Student: The target is a bacterial TetR family transcriptional regulator: MTSRAGSEPSTPSRRQQILDIAADLFAHRGFHGVSVADLGAACGISGPALYKHFPSKDAVLAEMLVTISERLLAEGTARVQSSSDAVSAIEALVEWHIEFALEHRALIVVQDRDWSSLPDAARERVRSLQREYVDVWADQLKRAHRGLHTDRARAMAHAAFGLLNSTPHSGLIPDRQMHDLLREMALGALRPPGPAGTGTSWGADRVEA

The starting design is a 65-residue minibinder: SNRPLSADDIFRFLAFFRRFKRVLKELGASDEELRKFLSRMGQLYQFALELGDPEVIQEARDVMR

A model of the two together, with the target as the first chain:
Amino acid sequence: MTSRAGSEPSTPSRRQQILDIAADLFAHRGFHGVSVADLGAACGISGPALYKHFPSKDAVLAEMLVTISERLLAEGTARVQSSSDAVSAIEALVEWHIEFALEHRALIVVQDRDWSSLPDAARERVRSLQREYVDVWADQLKRAHRGLHTDRARAMAHAAFGLLNSTPHSGLIPDRQMHDLLREMALGALRPPGPAGTGTSWGADRVEA
Amino acid sequence: SNRPLSADDIFRFLAFFRRFKRVLKELGASDEELRKFLSRMGQLYQFALELGDPEVIQEARDVMR
């Protein structure tokens, strides 16, 4: 990983506080609906103090989406590396993505709605990180599914992300139930095609979740 | 055109979207909330169109309805 997330942060917690508050404000009001003054007020600081951390509102949007994309990739990669086989790696990836989707609903909203507001360099960086993250999933799917082609593995990952990133729009479901439902559904959908009750053992399949 | 997913692949994902939709309905989701949730099917619906199987396309439309 060659991104900013690849080094241990020694930055003040203030910068992260600004990013977290900004994500919530952008999610609720839209990127263009939040002024620098609004952001400063929400953070309990002046506009000049905000500029000590970020040169612009665009830089805030860029860092939040690049940083979360770096975290997705880095954590996903680490969970695969600590897994004993492809099946357990896929289970770990699904678990990680659910944790992300429940914890970071605001960032899912911001990415979907405010994508076009990203500076070009940041947008290309996020696209690159997302392609790598898809390939982390696709590689494990190919290892778990005999004969699965790369294009199909990537398509399966994209379809799974559509399901898993539904958390901003299903807030009526308590988080524990949402976690269990998403896990059961994602693992069931990623299971290799074949005769019912045979083949690769997924956690959800085995536990009738 | 490129057809990365089989009909069986798509049906499995559609079945889970349908089940999730039902859970949301039982919990009292509005039509607008359901519509926003179902918008997450966008890529899957595109795969259904690219496959060109009328049964798969109809099932995707039924789930989105």

Where do they meet?

Tutor: The structures and outcomes here are all computed predictions, with no binding measurements behind them. Residues numbered above 100 are the target's, and the rest are the binder's. The binder's first helix lies along a mostly nonpolar surface that includes A159, L163, I173, L181, M185 and A189. Its second helix faces N165, S166 and H169. Salt bridges join D9 to R152, R19 to E184 and R40 to D112.

Student: With that design as the template, what do V23E and L44A do?

Tutor: The mutant is predicted to be deleterious. V23 rests against I173 and L181, while L44, on the second helix, only grazes A159. Glutamate may suit that nonpolar patch poorly, but the mutant cannot be placed reliably on the target, so its contacts are unknown.

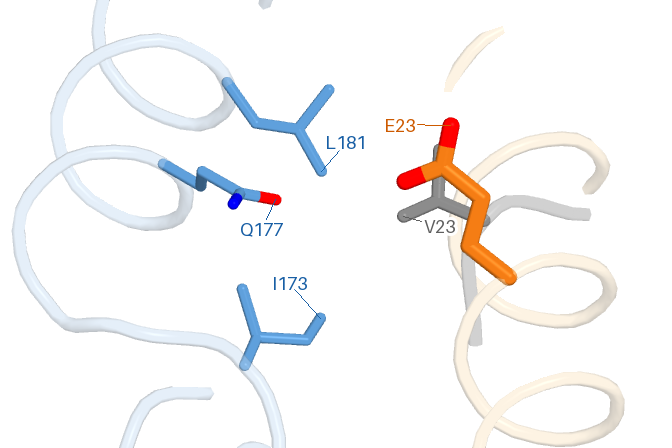
V23E is shown with the old side chain in gray, the new one in orange and target residues I173, Q177 and L181 in blue. The close-ups each come from a single predicted structure, whose polar contacts are dashed; the text counts only contacts that most of the models share.

Student: What about F20L?

Tutor: The predicted effect is strongly positive, and this mutant becomes the template. On the first helix, F20 reaches S170, I173, M178, L181, L182 and M185. Leucine keeps only M178, L181 and M185. A smaller, still hydrophobic side chain probably fits among them more comfortably than a rigid ring.

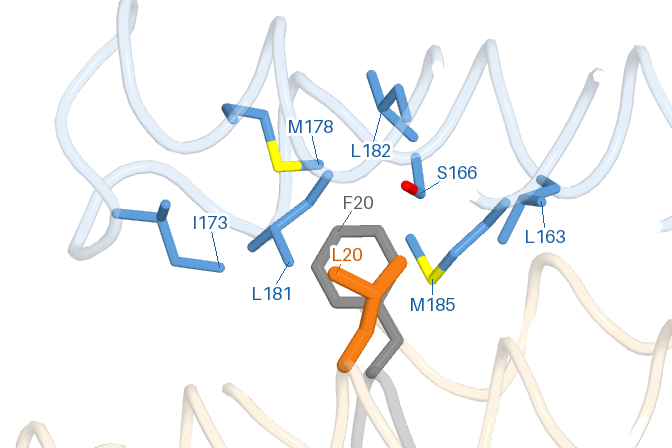
F20L appears among target residues including I173, M178, L181 and M185.

Student: And F37L, on the second helix?

Tutor: It is predicted to be deleterious. Both side chains lie against S166. Elsewhere, F16 loses L163 and L20 loses L181, although R12 gains a hydrogen bond to the R191 backbone. The local contact does not explain the result, but the first helix may sit less snugly.

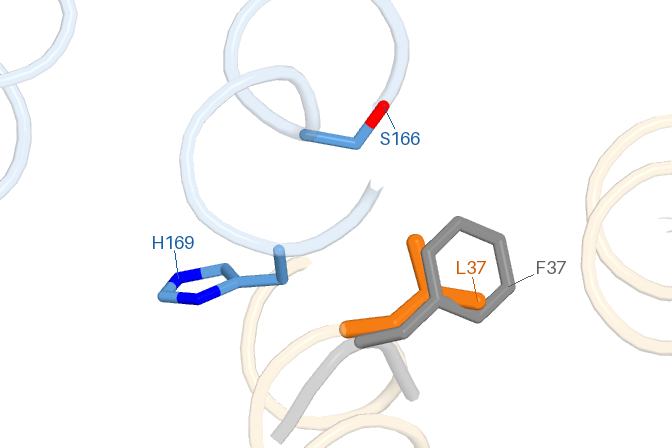
F37L is drawn beside target residues S166 and H169.

Student: How do F16A and L27A fare together?

Tutor: They are predicted to be strongly beneficial, and both join F20L in the template. F16 touches L163, M185, G188, A189 and V207, whereas alanine keeps just L163 and M185. Further along the first helix, L27 leans on L172 and I173, while A27 merely brushes L172. Meanwhile F13 gains L190, F17 gains G162 and V23 gains L181. Removing bulk seems to let the helix settle, though neither replacement can take the credit from this pair alone.

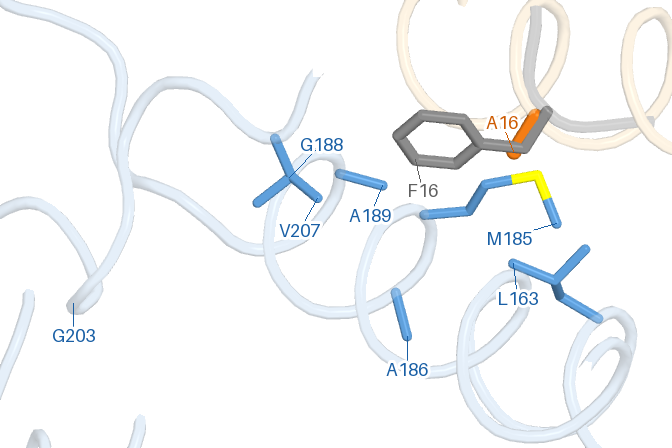
F16A is shown with target residues including L163, M185, G188 and A189.

Student: What happens with D9Q and A16Y?

Tutor: The predicted effect is strongly negative. Glutamine gives up the salt bridge to R152 and only skims L148, R152 and M156. Tyrosine extends position 16 to G188 and A189, while F13 loses L190. R12 loses its hydrogen bond to the A189 backbone and sits near the like-charged R191. Lost charge pairing and renewed crowding could both contribute.

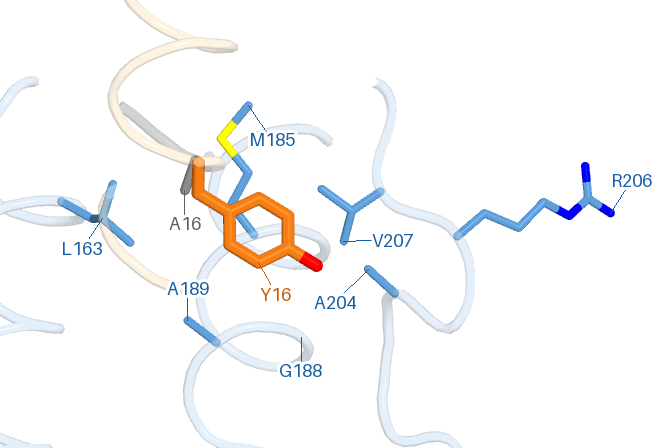
A16Y appears with target residues including L163, M185, G188 and A189.

Student: And L20V with F37A?

Tutor: That pair is predicted to be deleterious. The shorter valine trades M178 and M185 for L181, and alanine keeps only a faint touch on S166 and H169. The bridge from R19 to E184 also goes. Trimming these side chains may leave too little packing.

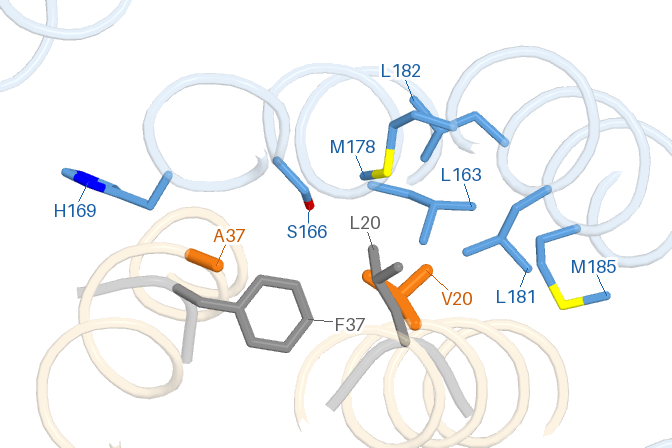
L20V and F37A are drawn with target residues including S166, H169, M178, L181 and M185.

Student: What about D9R and F13Y?

Tutor: The mutant is predicted to be strongly deleterious, and its pose shifts. Arginine loses the R152 bridge, instead touching M156 and hydrogen bonding to H145 and the A189 backbone, to which R12 no longer bonds. Tyrosine keeps A159, A160 and A189 and bonds to the M156 backbone, but loses L190. The new bonds apparently cannot offset a reversed charge, a hydroxyl in nonpolar surroundings, or both.

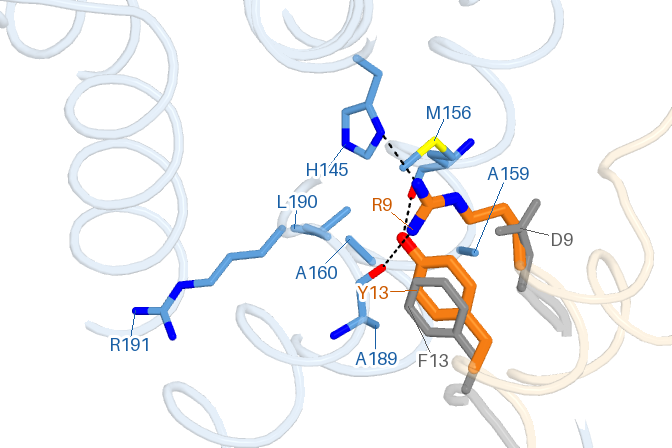
F13Y and D9R are shown with target residues including H145, M156, A159, A189 and L190.

Student: How does A16F with L44M turn out?

Tutor: Its predicted effect is strongly negative. Methionine makes fuller contact with A159 than leucine does. The ring at 16 reaches G188 and A189, and F13 again loses L190. This echoes the A16Y mutant, suggesting that a ring here props the helix away, though methionine's share is not isolated.

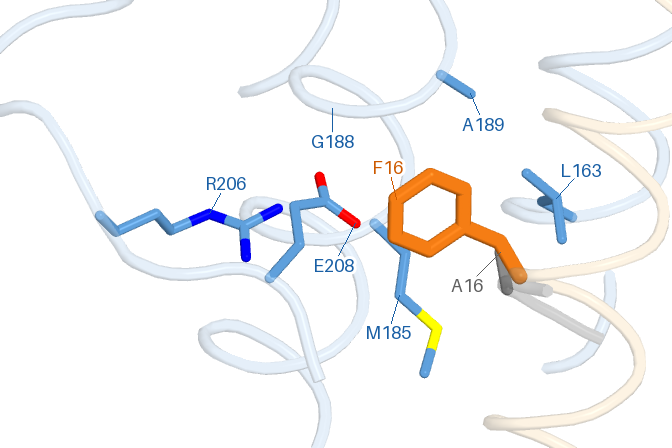
A16F is drawn near target residues including L163, M185, G188 and A189.

Student: And F17V with V23R?

Tutor: They are predicted to be strongly deleterious. F17 lies against G162 and L163, but valine hardly reaches L163, and the binder's M41 now meets G162. Arginine at 23 keeps L181 and loses I173. Lost ring packing and a charge on a hydrophobic patch are both plausible costs.

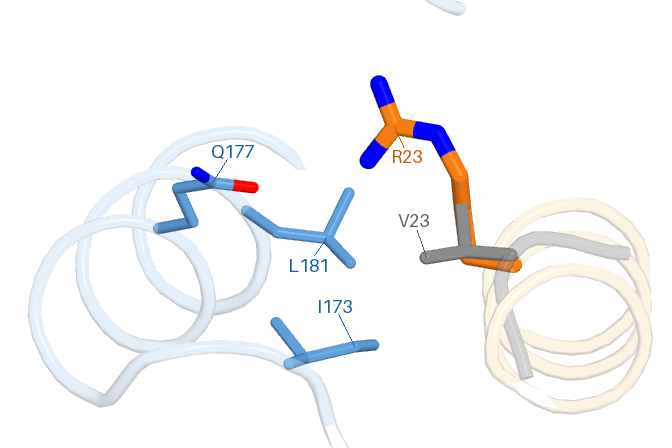
V23R appears beside target residues I173, Q177 and L181.

Student: What do F17I and F37Y give?

Tutor: The predicted effect is strongly negative. Like valine, isoleucine scarcely meets L163 and leaves G162 to M41. Tyrosine keeps S166, adds H169 and hydrogen bonds to the G162 backbone. A branched side chain may be a poor substitute for the flat ring at 17, though tyrosine could carry its own cost.

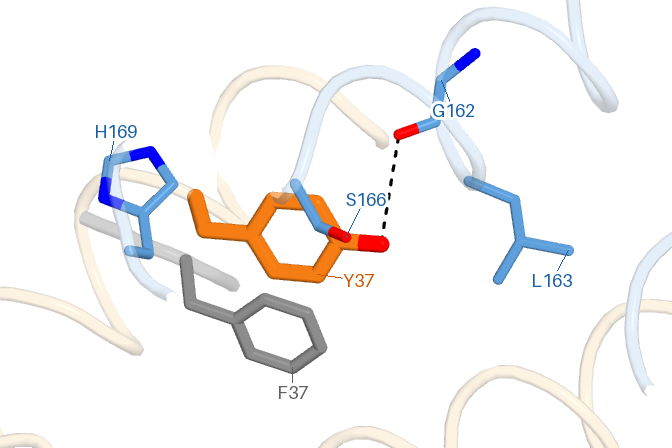
F37Y is shown with target residues G162, L163, S166 and H169.

Student: What about R12E and F17Y?

Tutor: This mutant is also predicted to be strongly deleterious. Glutamate still touches A189 but cannot donate arginine's hydrogen bond to its backbone. Tyrosine stays on L163 and bonds to its backbone, yet loses G162. The missing donor, an awkwardly placed hydroxyl or both may be responsible.

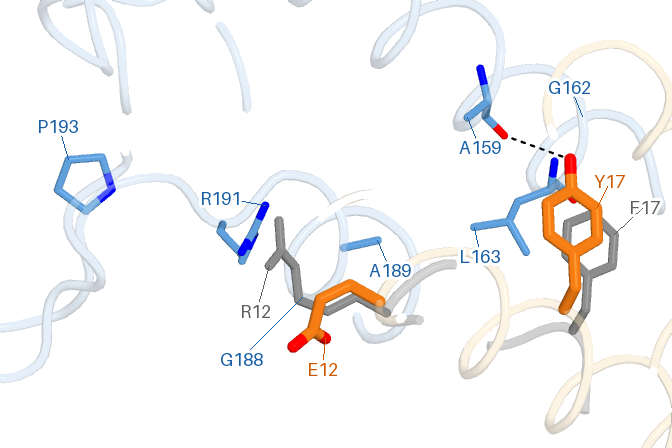
F17Y and R12E are drawn with target residues including G162, L163, A189 and R191.

Student: And R19Y with E33S?

Tutor: The pair is predicted to be neutral, so the template stays. Tyrosine keeps M185 but gives up the E184 bridge. On the second helix, E33 grazes H169 and L172, and serine grazes only H169, which F37 now also contacts. This salt bridge therefore seems dispensable, at least in this combination.

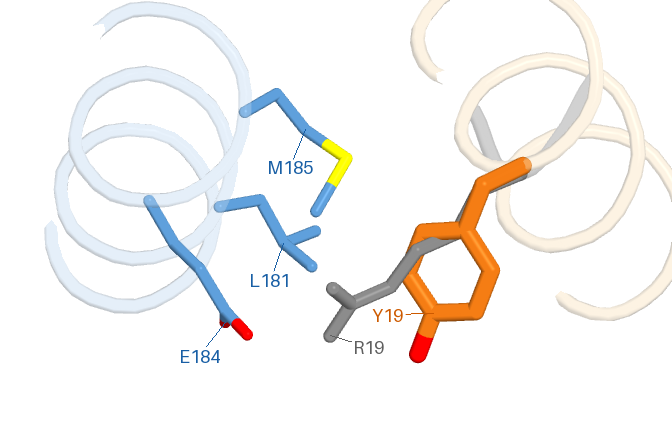
R19Y appears with target residues L181, E184 and M185.

Student: How do F37V and L44F fare?

Tutor: They are predicted to be neutral and are not carried forward. Valine retains S166, while phenylalanine turns a glancing contact with A159 into packing against A155, M156 and A159. Among other shifts, K36 gains a bridge to D112, R12 loses its A189 hydrogen bond and A16 loses L163. Gains and losses may cancel.

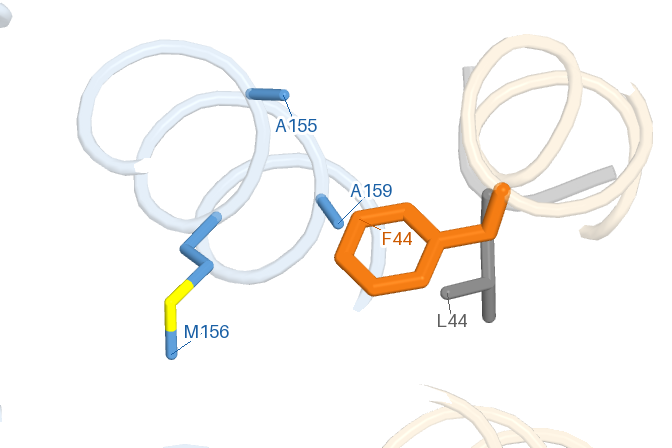
L44F is shown with target residues A155, M156 and A159, with the old binder laid onto the new pose.

Student: And F37L with L44I?

Tutor: Here the predicted effect is negative. Position 37 exchanges S166 for H169, and isoleucine rests on A159 without reaching A155 or M156. R19 gains L181 and Q43 gains H158, but R12 loses its A189 hydrogen bond. Since F37L alone is unfavorable in an earlier template, it is the likelier cause.

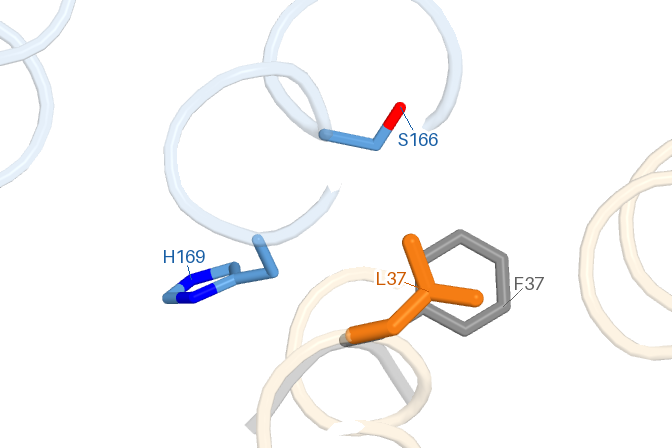
F37L is drawn next to target residues S166 and H169.

Student: What about R3A and F11R?

Tutor: The mutant is predicted to be beneficial and becomes the template. Neither position 3, in the opening loop, nor position 11, on the first helix, touches the target consistently before or after. P4 gains contact with A155, but the contacts do not really explain the improvement.

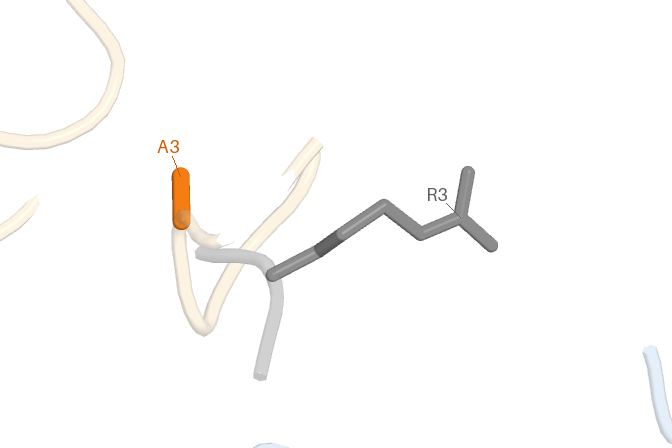
R3A is shown with no target residue close enough to be drawn.

Student: Which design ranks best overall?

Tutor: That template, carrying R3A, F11R, F16A, F20L and L27A. It is predicted to be far better than the start, with a confidently modelled interface. Its sequence is: SNAPLSADDIRRFLAAFRRLKRVLKEAGASDEELRKFLSRMGQLYQFALELGDPEVIQEARDVMR

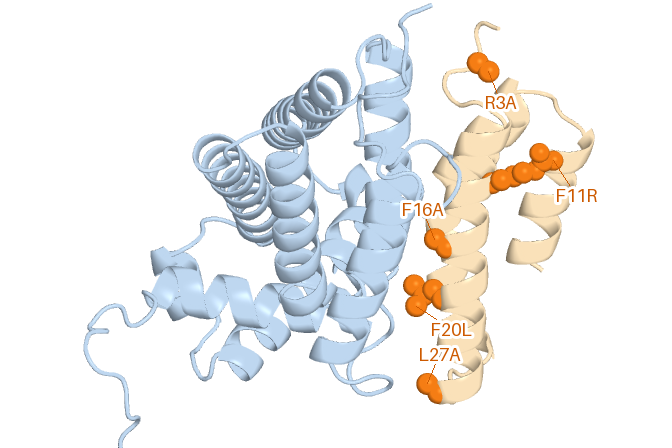
The whole final complex shows the target in pale blue and the binder in pale orange, with side chains that differ from the start as orange spheres.

Student: So what does this target want from a binder?

Tutor: The predictions favor a closely fitted hydrophobic face on the first helix: phenylalanine at 13 against A159, A160, A189 and L190, phenylalanine at 17 against G162 and L163, leucine at 20 by M178 and M185, valine at 23, and small alanines at 16 and 27. Around it they favor an acid at 9 facing R152 and an arginine at 12 that reaches the target's backbone. On the second helix they favor F37 against S166, although valine is tolerated alongside F44. R40 bridges to D112, but no replacement tests it.

They disfavor leucine at 37 and mutants with rings at 16 or 20, charge at 23, tyrosine at 13, 17 or 37, or valine or isoleucine at 17. Most of that evidence comes from paired replacements, so individual blame is tentative. Overall, the predictions favor side chains sized to let the whole helix settle, even when a larger one would touch more of the target.